Fitting a helical minibinder to a papain-family domain

How does a helix grip a surface made largely of strands, where hydroxyls and backbone groups lie among prolines, valines and aromatic rings? Each side chain must suit that mixture, and covering a polar group means taking away its water. That was the problem posed by our target, a peptidase C1A papain C-terminal domain-containing protein from malvids. The structures and binding changes described here were all computed predictions, not experimental observations.

The target sequence: MQETCDTQINEVATISGYQMVPKNDEEALLKAVANQPVSVALEGYGRDFQLYDGGVFTGDCGNSLTHAVTIVGYGTSKKGLNYWLIKNSWGQRWGENGHMKIQRNVERQGGLCGIAMKASYPTA

The starting minibinder, 63 residues long: SREAILRAMRYDKKNEIIQYIILLEIYEEKPEEGEKDGIDIEQLKEDKEQLEKELAEVEELLQ

Computed backbone of the complex, before any changes:
């Protein structure tokens, strides 16, 4: 059986083949992304999100989880905005070659678009 | 190298499968929201099964 989430904060039963990141915790999410790409859910059907074409996204977004993407990195832009780098599944013409920088460390418990609300990654 | 490419493919496939698990958890709990969002839960299950078959093929190549 593949191993599962075993952090004390999750209090989650073992789930075969993947581990959940503590919800609503962008610092825990950062630590997870530093070690591997992480799958997340977010609100992806909003107008600003769907029309994104570059830069660090700071647009209007709620936290109704409707879409799943992969966080593949993080950083800080030249203007000082912290961001997550996500890989979407809407083709290379959307966003920046199919990717999006979305603001990281916002004043919402679940992060922008709810990105920190339901995150998991595969275990070996 | 070939092994490194296969290991990256395996990890990406596992992440893709997890995304389907996430979406199924969201929409099976709220199927009326799925209908509103245009989500076909049975299609999600079929897509996940196809990805699981593809993952098995990659794992076989890595043995």
């Amino acid at each position: 059986m593949q191993e599962t989430c075993d952090t004390q904060i999750n209090e989650v039963a073992t789930i075969s083949g993947y581990q959940m990141v503590p919800k609503n915790d962008e610092e825990a999410l950062l630590k997870a992304v530093a070690n591997q790409p992480v799958s997340v859910a977010l609100e992806g059907y909003g107008r600003d999100f769907q029309l994104y074409d570059g830069g660090v996204f700071t647009g209007d977004c709620g936290n109704s989880l409707t879409h799943a993407v992969t966080i593949v990195g993080y950083g800080t832009s030249k203007k000082g905005l912290n961001y997550w780098l996500i890989k979407n599944s809407w083709g290379q013409r959307w966003g920046e070659n199919g990717h999006m920088k979305i603001q990281r460390n916002v004043e919402r418990q679940g992060g922008l678009c709810g990105i920190a609300m339901k995150a998991s990654y595969p275990t070996a | 190298s070939r092994e490194a490419i296969l290991r990256a493919m395996r990890y990406d496939k596992k992440n893709e499968i997890i995304q389907y698990i996430i979406l199924l958890e969201i929409y099976e709990e709220k199927p009326e929201e799925g209908e509103k969002d245009g989500i076909d839960i049975e299609q999600l299950k079929e897509d996940k099964e196809q990805l699981e078959k593809e993952l098995a093929e990659v794992e076989e190549l890595l043995q």

The binder presented mainly its first helix to the target. Each step tested a swap against the baseline, meaning the best design so far.

1. The predicted outcome of N to L at position 15, in the first helix, was improved engagement of the target. Asparagine had hydrogen-bonded to target S39 and rested against P122. Leucine gave up the side-chain hydrogen bonds, kept the one from its backbone to S39, and lay against target P37, V38 and P122. Covering this nonpolar patch was probably worth more than the lost polar bonds. The swap was carried forward.

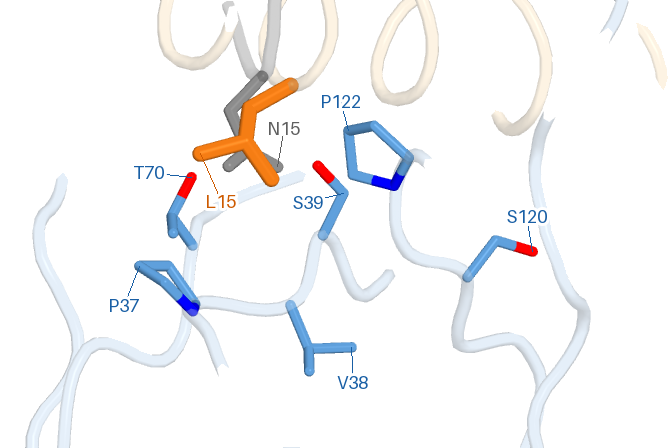
N to L at position 15, with the old side chain gray, the new one orange, and target residues including P37, V38, S39 and P122 blue. Only one of the repeated predictions is pictured each time, with dashes for its possible hydrogen bonds; the text follows the consensus of the predictions, so the two can differ.

2. The variant with Q to M at position 19, a helical turn along, was modelled as neither stronger nor weaker. Glutamine had hydrogen-bonded to target T70 and the backbone of V69. Methionine lost those bonds but stayed against target A68 and V69, and its lower cost of leaving water may have offset the loss. The baseline kept glutamine.

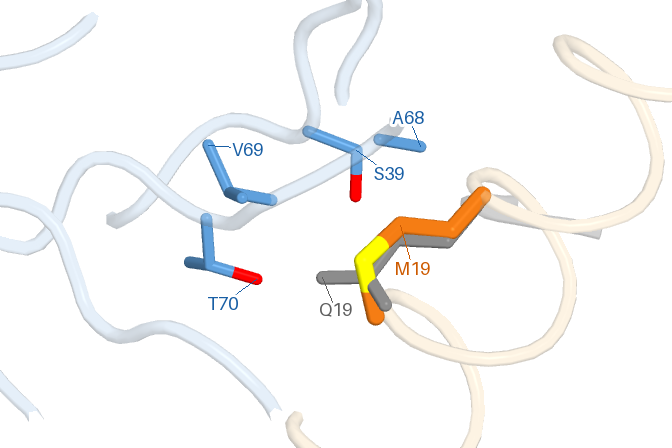
Q to M at position 19, with target S39, A68, V69 and T70.

3. Here was the takeaway for I to M at position 22: predicted binding improved. From the first helix, isoleucine had touched target S39, V40 and K118. Methionine kept these and extended to A119 and S120, suggesting that a longer, unbranched chain fitted farther along the strands. Binder Q19 also gained contact and a hydrogen bond with target S39. Methionine joined the baseline.

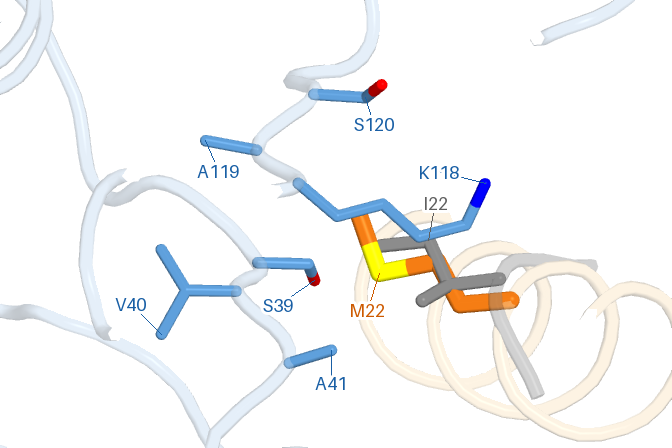
I to M at position 22, with target S39, V40, K118, A119 and S120.

4. For the binder carrying Q to L at position 19, the computed association was disfavored relative to the baseline. Leucine still met target S39, A68 and V69, but the hydrogen bonds to S39, T70 and the V69 backbone vanished, and binder I26 parted from target K118. Why had methionine been tolerated? Perhaps its flexibility helped, or perhaps glutamine mattered more now that it also bonded to S39. Glutamine stayed.

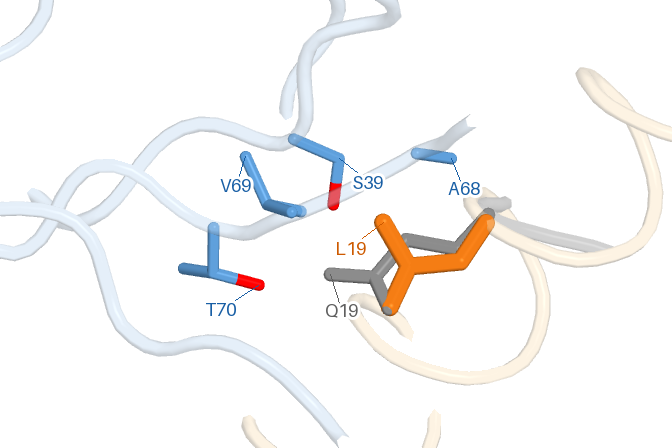
Q to L at position 19, with the old binder overlaid on the new pose beside target S39, A68, V69 and T70.

5. The outcome of M to V at position 22 was a large loss in predicted engagement. Of methionine's partners, valine reached only target K118. Target S39 also lost its hydrogen bonds with binder Q19 and the L15 backbone, along with its contact with binder I18. A long side chain here apparently helped seat the neighboring turns of the helix. Methionine was retained.

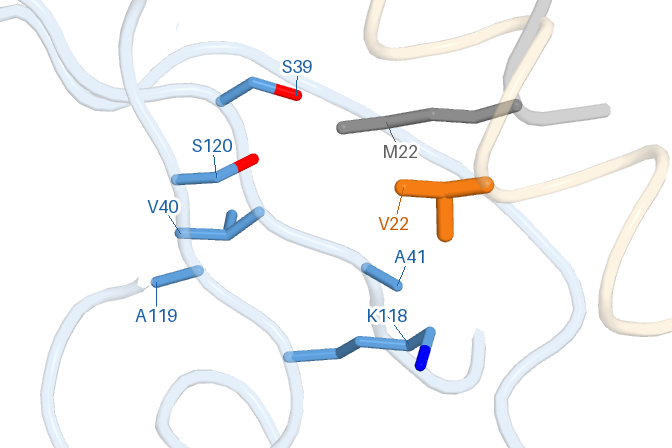
M to V at position 22, with target S39, V40, K118, A119 and S120.

6. Built from the baseline, the variant with I to A at position 18 was predicted to be the weaker binder. Isoleucine, on the first helix, had spanned target Y18, S39, Y121 and P122, whereas alanine touched only Y18. Binder Q19 also lost hold of target S39. A methyl group was presumably too small to cover those rings, and isoleucine remained.

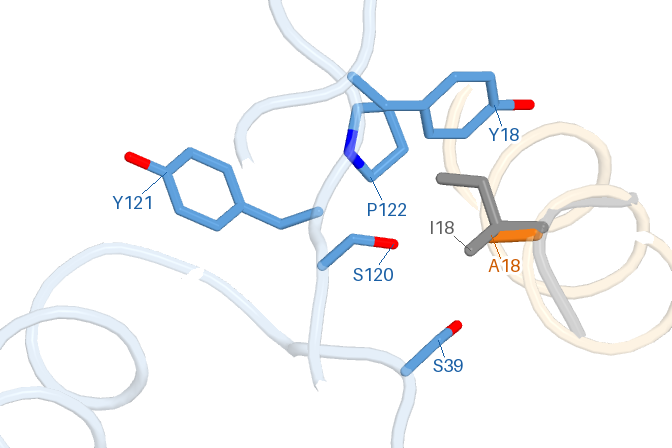
I to A at position 18, with target Y18, S39, Y121 and P122.

7. The takeaway for D to L at position 37, over on the second helix, was that modelled binding improved. Aspartate had lain against target Y45, and leucine touched both Y45 and T66, although binder I21 loosened from target Y18. A hydrocarbon likely suited the tyrosine ring and threonine methyl better than a charged group did. Leucine entered the baseline.

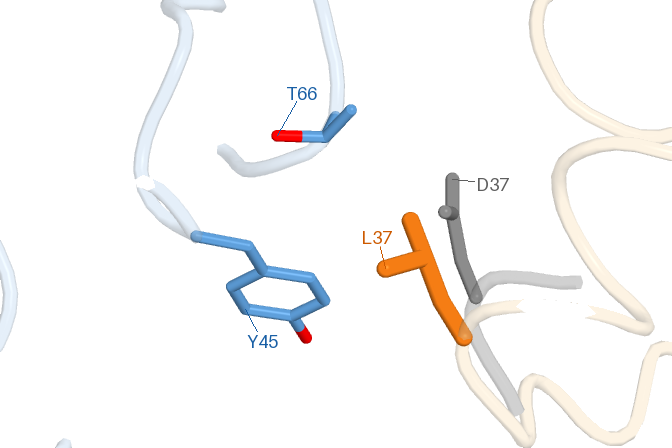
D to L at position 37, with target Y45 and T66.

8. With L to H at position 37, the expected association was on par with the baseline. Histidine kept target Y45 but let go of T66. So the earlier gain may have owed more to removing the carboxylate beside that ring than to reaching T66. Leucine stayed.

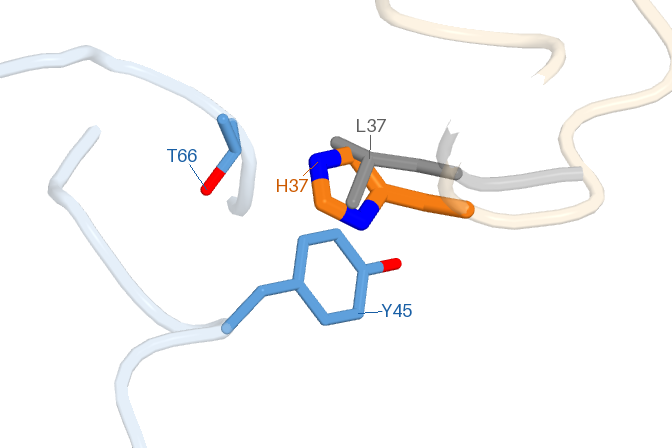
L to H at position 37, with target Y45 and T66.

9. The computed outcome of Y to I at position 11, earlier in the first helix, was no change in engagement. Tyrosine had covered target Q36, P37 and P122 and hydrogen-bonded to the P37 backbone. Isoleucine made no lasting contact. Binder L15 gained target T70 and binder I21 regained target Y18, while binder L15 and Q19 lost interactions with target S39. These shifts did not readily explain the tie. Tyrosine was kept.

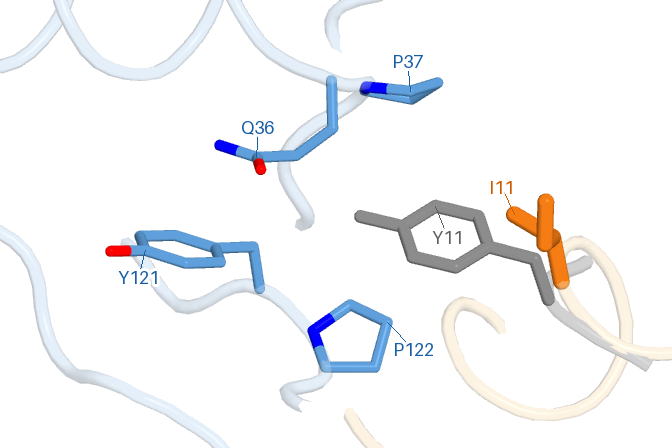
Y to I at position 11, with target Q36, P37, Y121 and P122.

10. The variant with Y to Q at position 11 was predicted to bind neither more strongly nor more weakly. Glutamine touched only target P37, without the hydrogen bond, and the other contacts shifted as they had with isoleucine. The tyrosine thus seemed dispensable despite looking well engaged, though it stayed in the baseline.

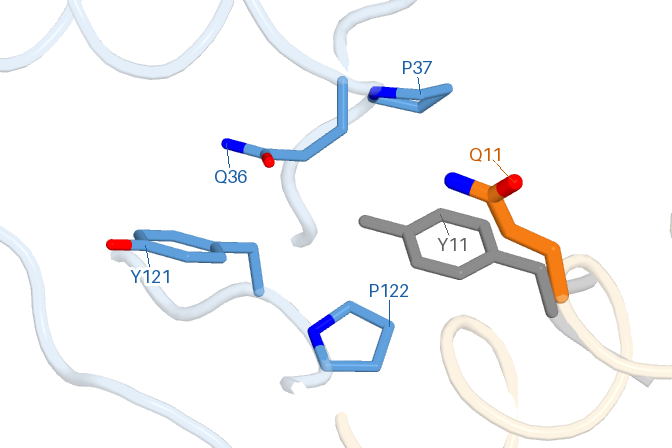
Y to Q at position 11, with target Q36, P37, Y121 and P122.

11. For E to D at position 33, in the second helix, predicted binding held steady. Glutamate had merely grazed target S64, and the shorter aspartate kept the charge without any persistent contact. There was probably little to lose, and the swap was not adopted.

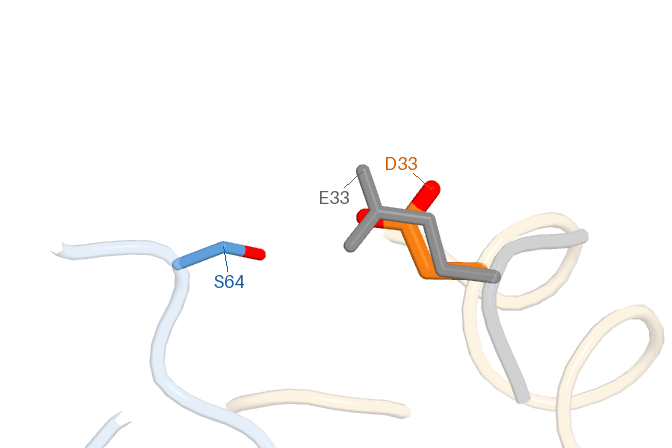
E to D at position 33, with target S64.

12. For the binder carrying I to K at position 21, the modelled association matched the baseline. This first-helix isoleucine had only brushed target Y18. Lysine found no stable partner, while binder I18 picked up target S120. At the rim, the new charge could presumably remain in water. Isoleucine was retained.

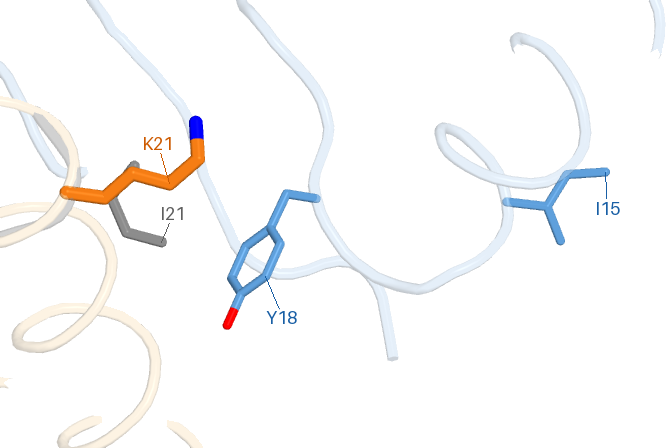
I to K at position 21, with target I15 and Y18.

13. Swapping L to V at position 23 left predicted engagement unchanged. Leucine had leaned from the first helix onto target H67 and A68, which the shorter valine scarcely reached. Close packing there apparently contributed little, in contrast to the position next door. The baseline kept leucine.

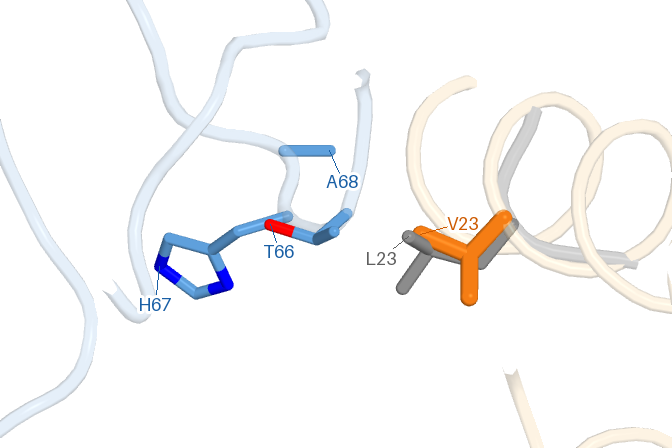
L to V at position 23, with target T66, H67 and A68.

14. The variant with L to A at position 51 was computed to be neither the stronger nor the weaker binder. Neither side chain held a contact with the target from this spot in the third helix, which likely explained the result. Leucine remained.

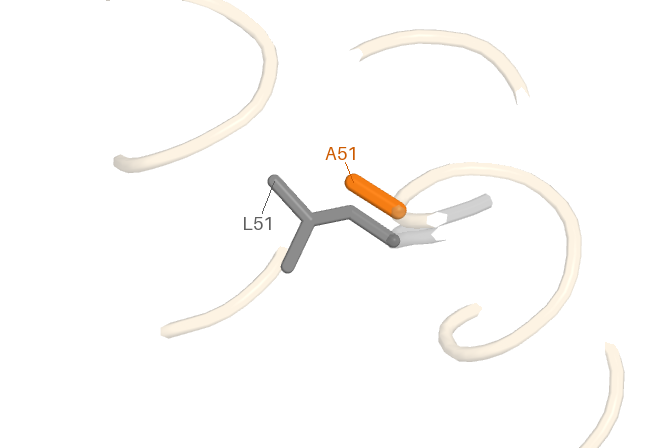
L to A at position 51, with no target residue near enough to draw.

15. The takeaway for K to S at position 14 was that expected binding held steady. Both residues touched target P122 from the first helix, so that contact seemed to need neither lysine's length nor its charge. Lysine stayed.

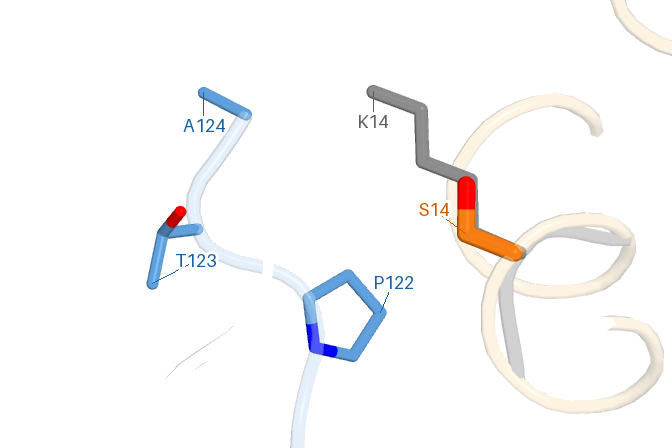
K to S at position 14, with target P122, T123 and A124.

16. With K to Q at position 48, the predicted association was level with the baseline. This third-helix position had no enduring target contact before or after, and its charge appeared to matter little. The swap was not carried forward.

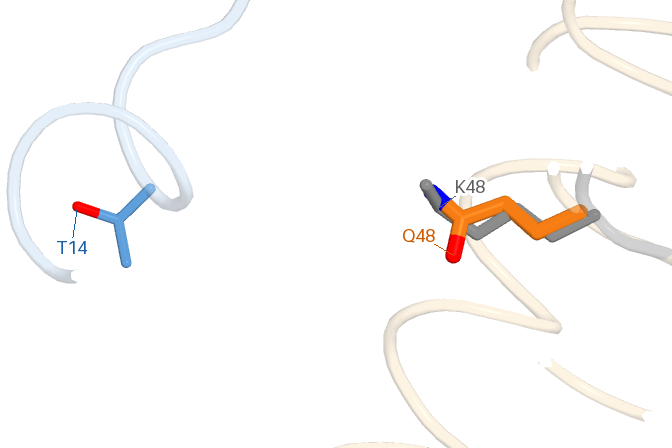
K to Q at position 48, with target T14.

17. The modelled outcome of I to W at position 17, in the first helix, was no change in engagement. Isoleucine had touched target I15, and tryptophan lay against target Y18 instead. Binder L15 and I18 gained target T70 and S120, respectively. The large ring may simply have traded one peripheral contact for another. Isoleucine was kept.

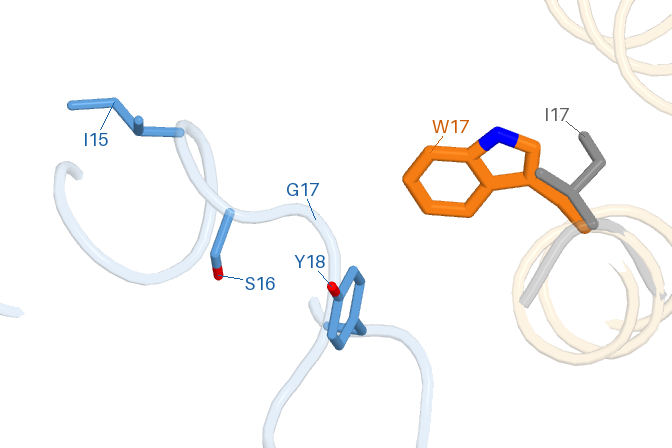
I to W at position 17, with target I15, S16, G17 and Y18.

The best design overall was the baseline reached in step 7, combining N to L at position 15, I to M at position 22 and D to L at position 37. It was predicted to bind far better than the start, with a confidently modelled interface.

Its sequence: SREAILRAMRYDKKLEIIQYIMLLEIYEEKPEEGEKLGIDIEQLKEDKEQLEKELAEVEELLQ

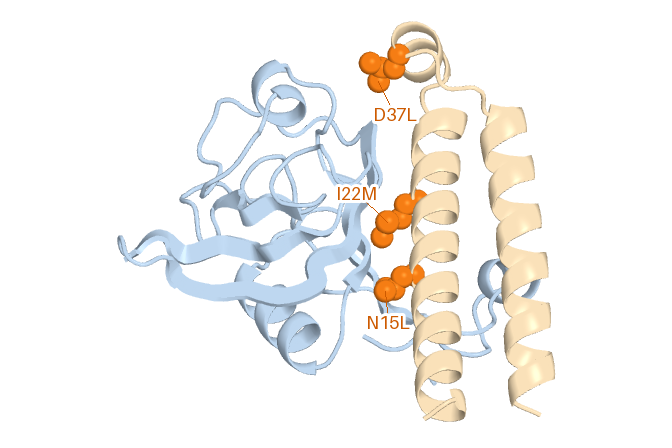
The whole final complex, with the target pale blue, the binder pale orange, and side chains that differ from the start as orange spheres.

So what did this target want from a binder? The predictions favored a nonpolar ridge along the first helix: leucine at position 15 against target P37, V38 and P122, isoleucine's bulk at 18 among the target's rings, and a long, flexible methionine at 22 reaching target A119 and S120. Beside that ridge, glutamine at 19 supplied hydrogen bonds, although methionine had matched it on an earlier baseline. On the second helix, leucine or histidine at 37 suited target Y45.

Binder positions 11, 14, 17, 21, 23, 33, 48 and 51 tolerated the swaps tried without gaining from them. What the predictions disfavored was asparagine at 15, leucine at 19, aspartate at 37, and a shortened side chain at 18 or, above all, at 22.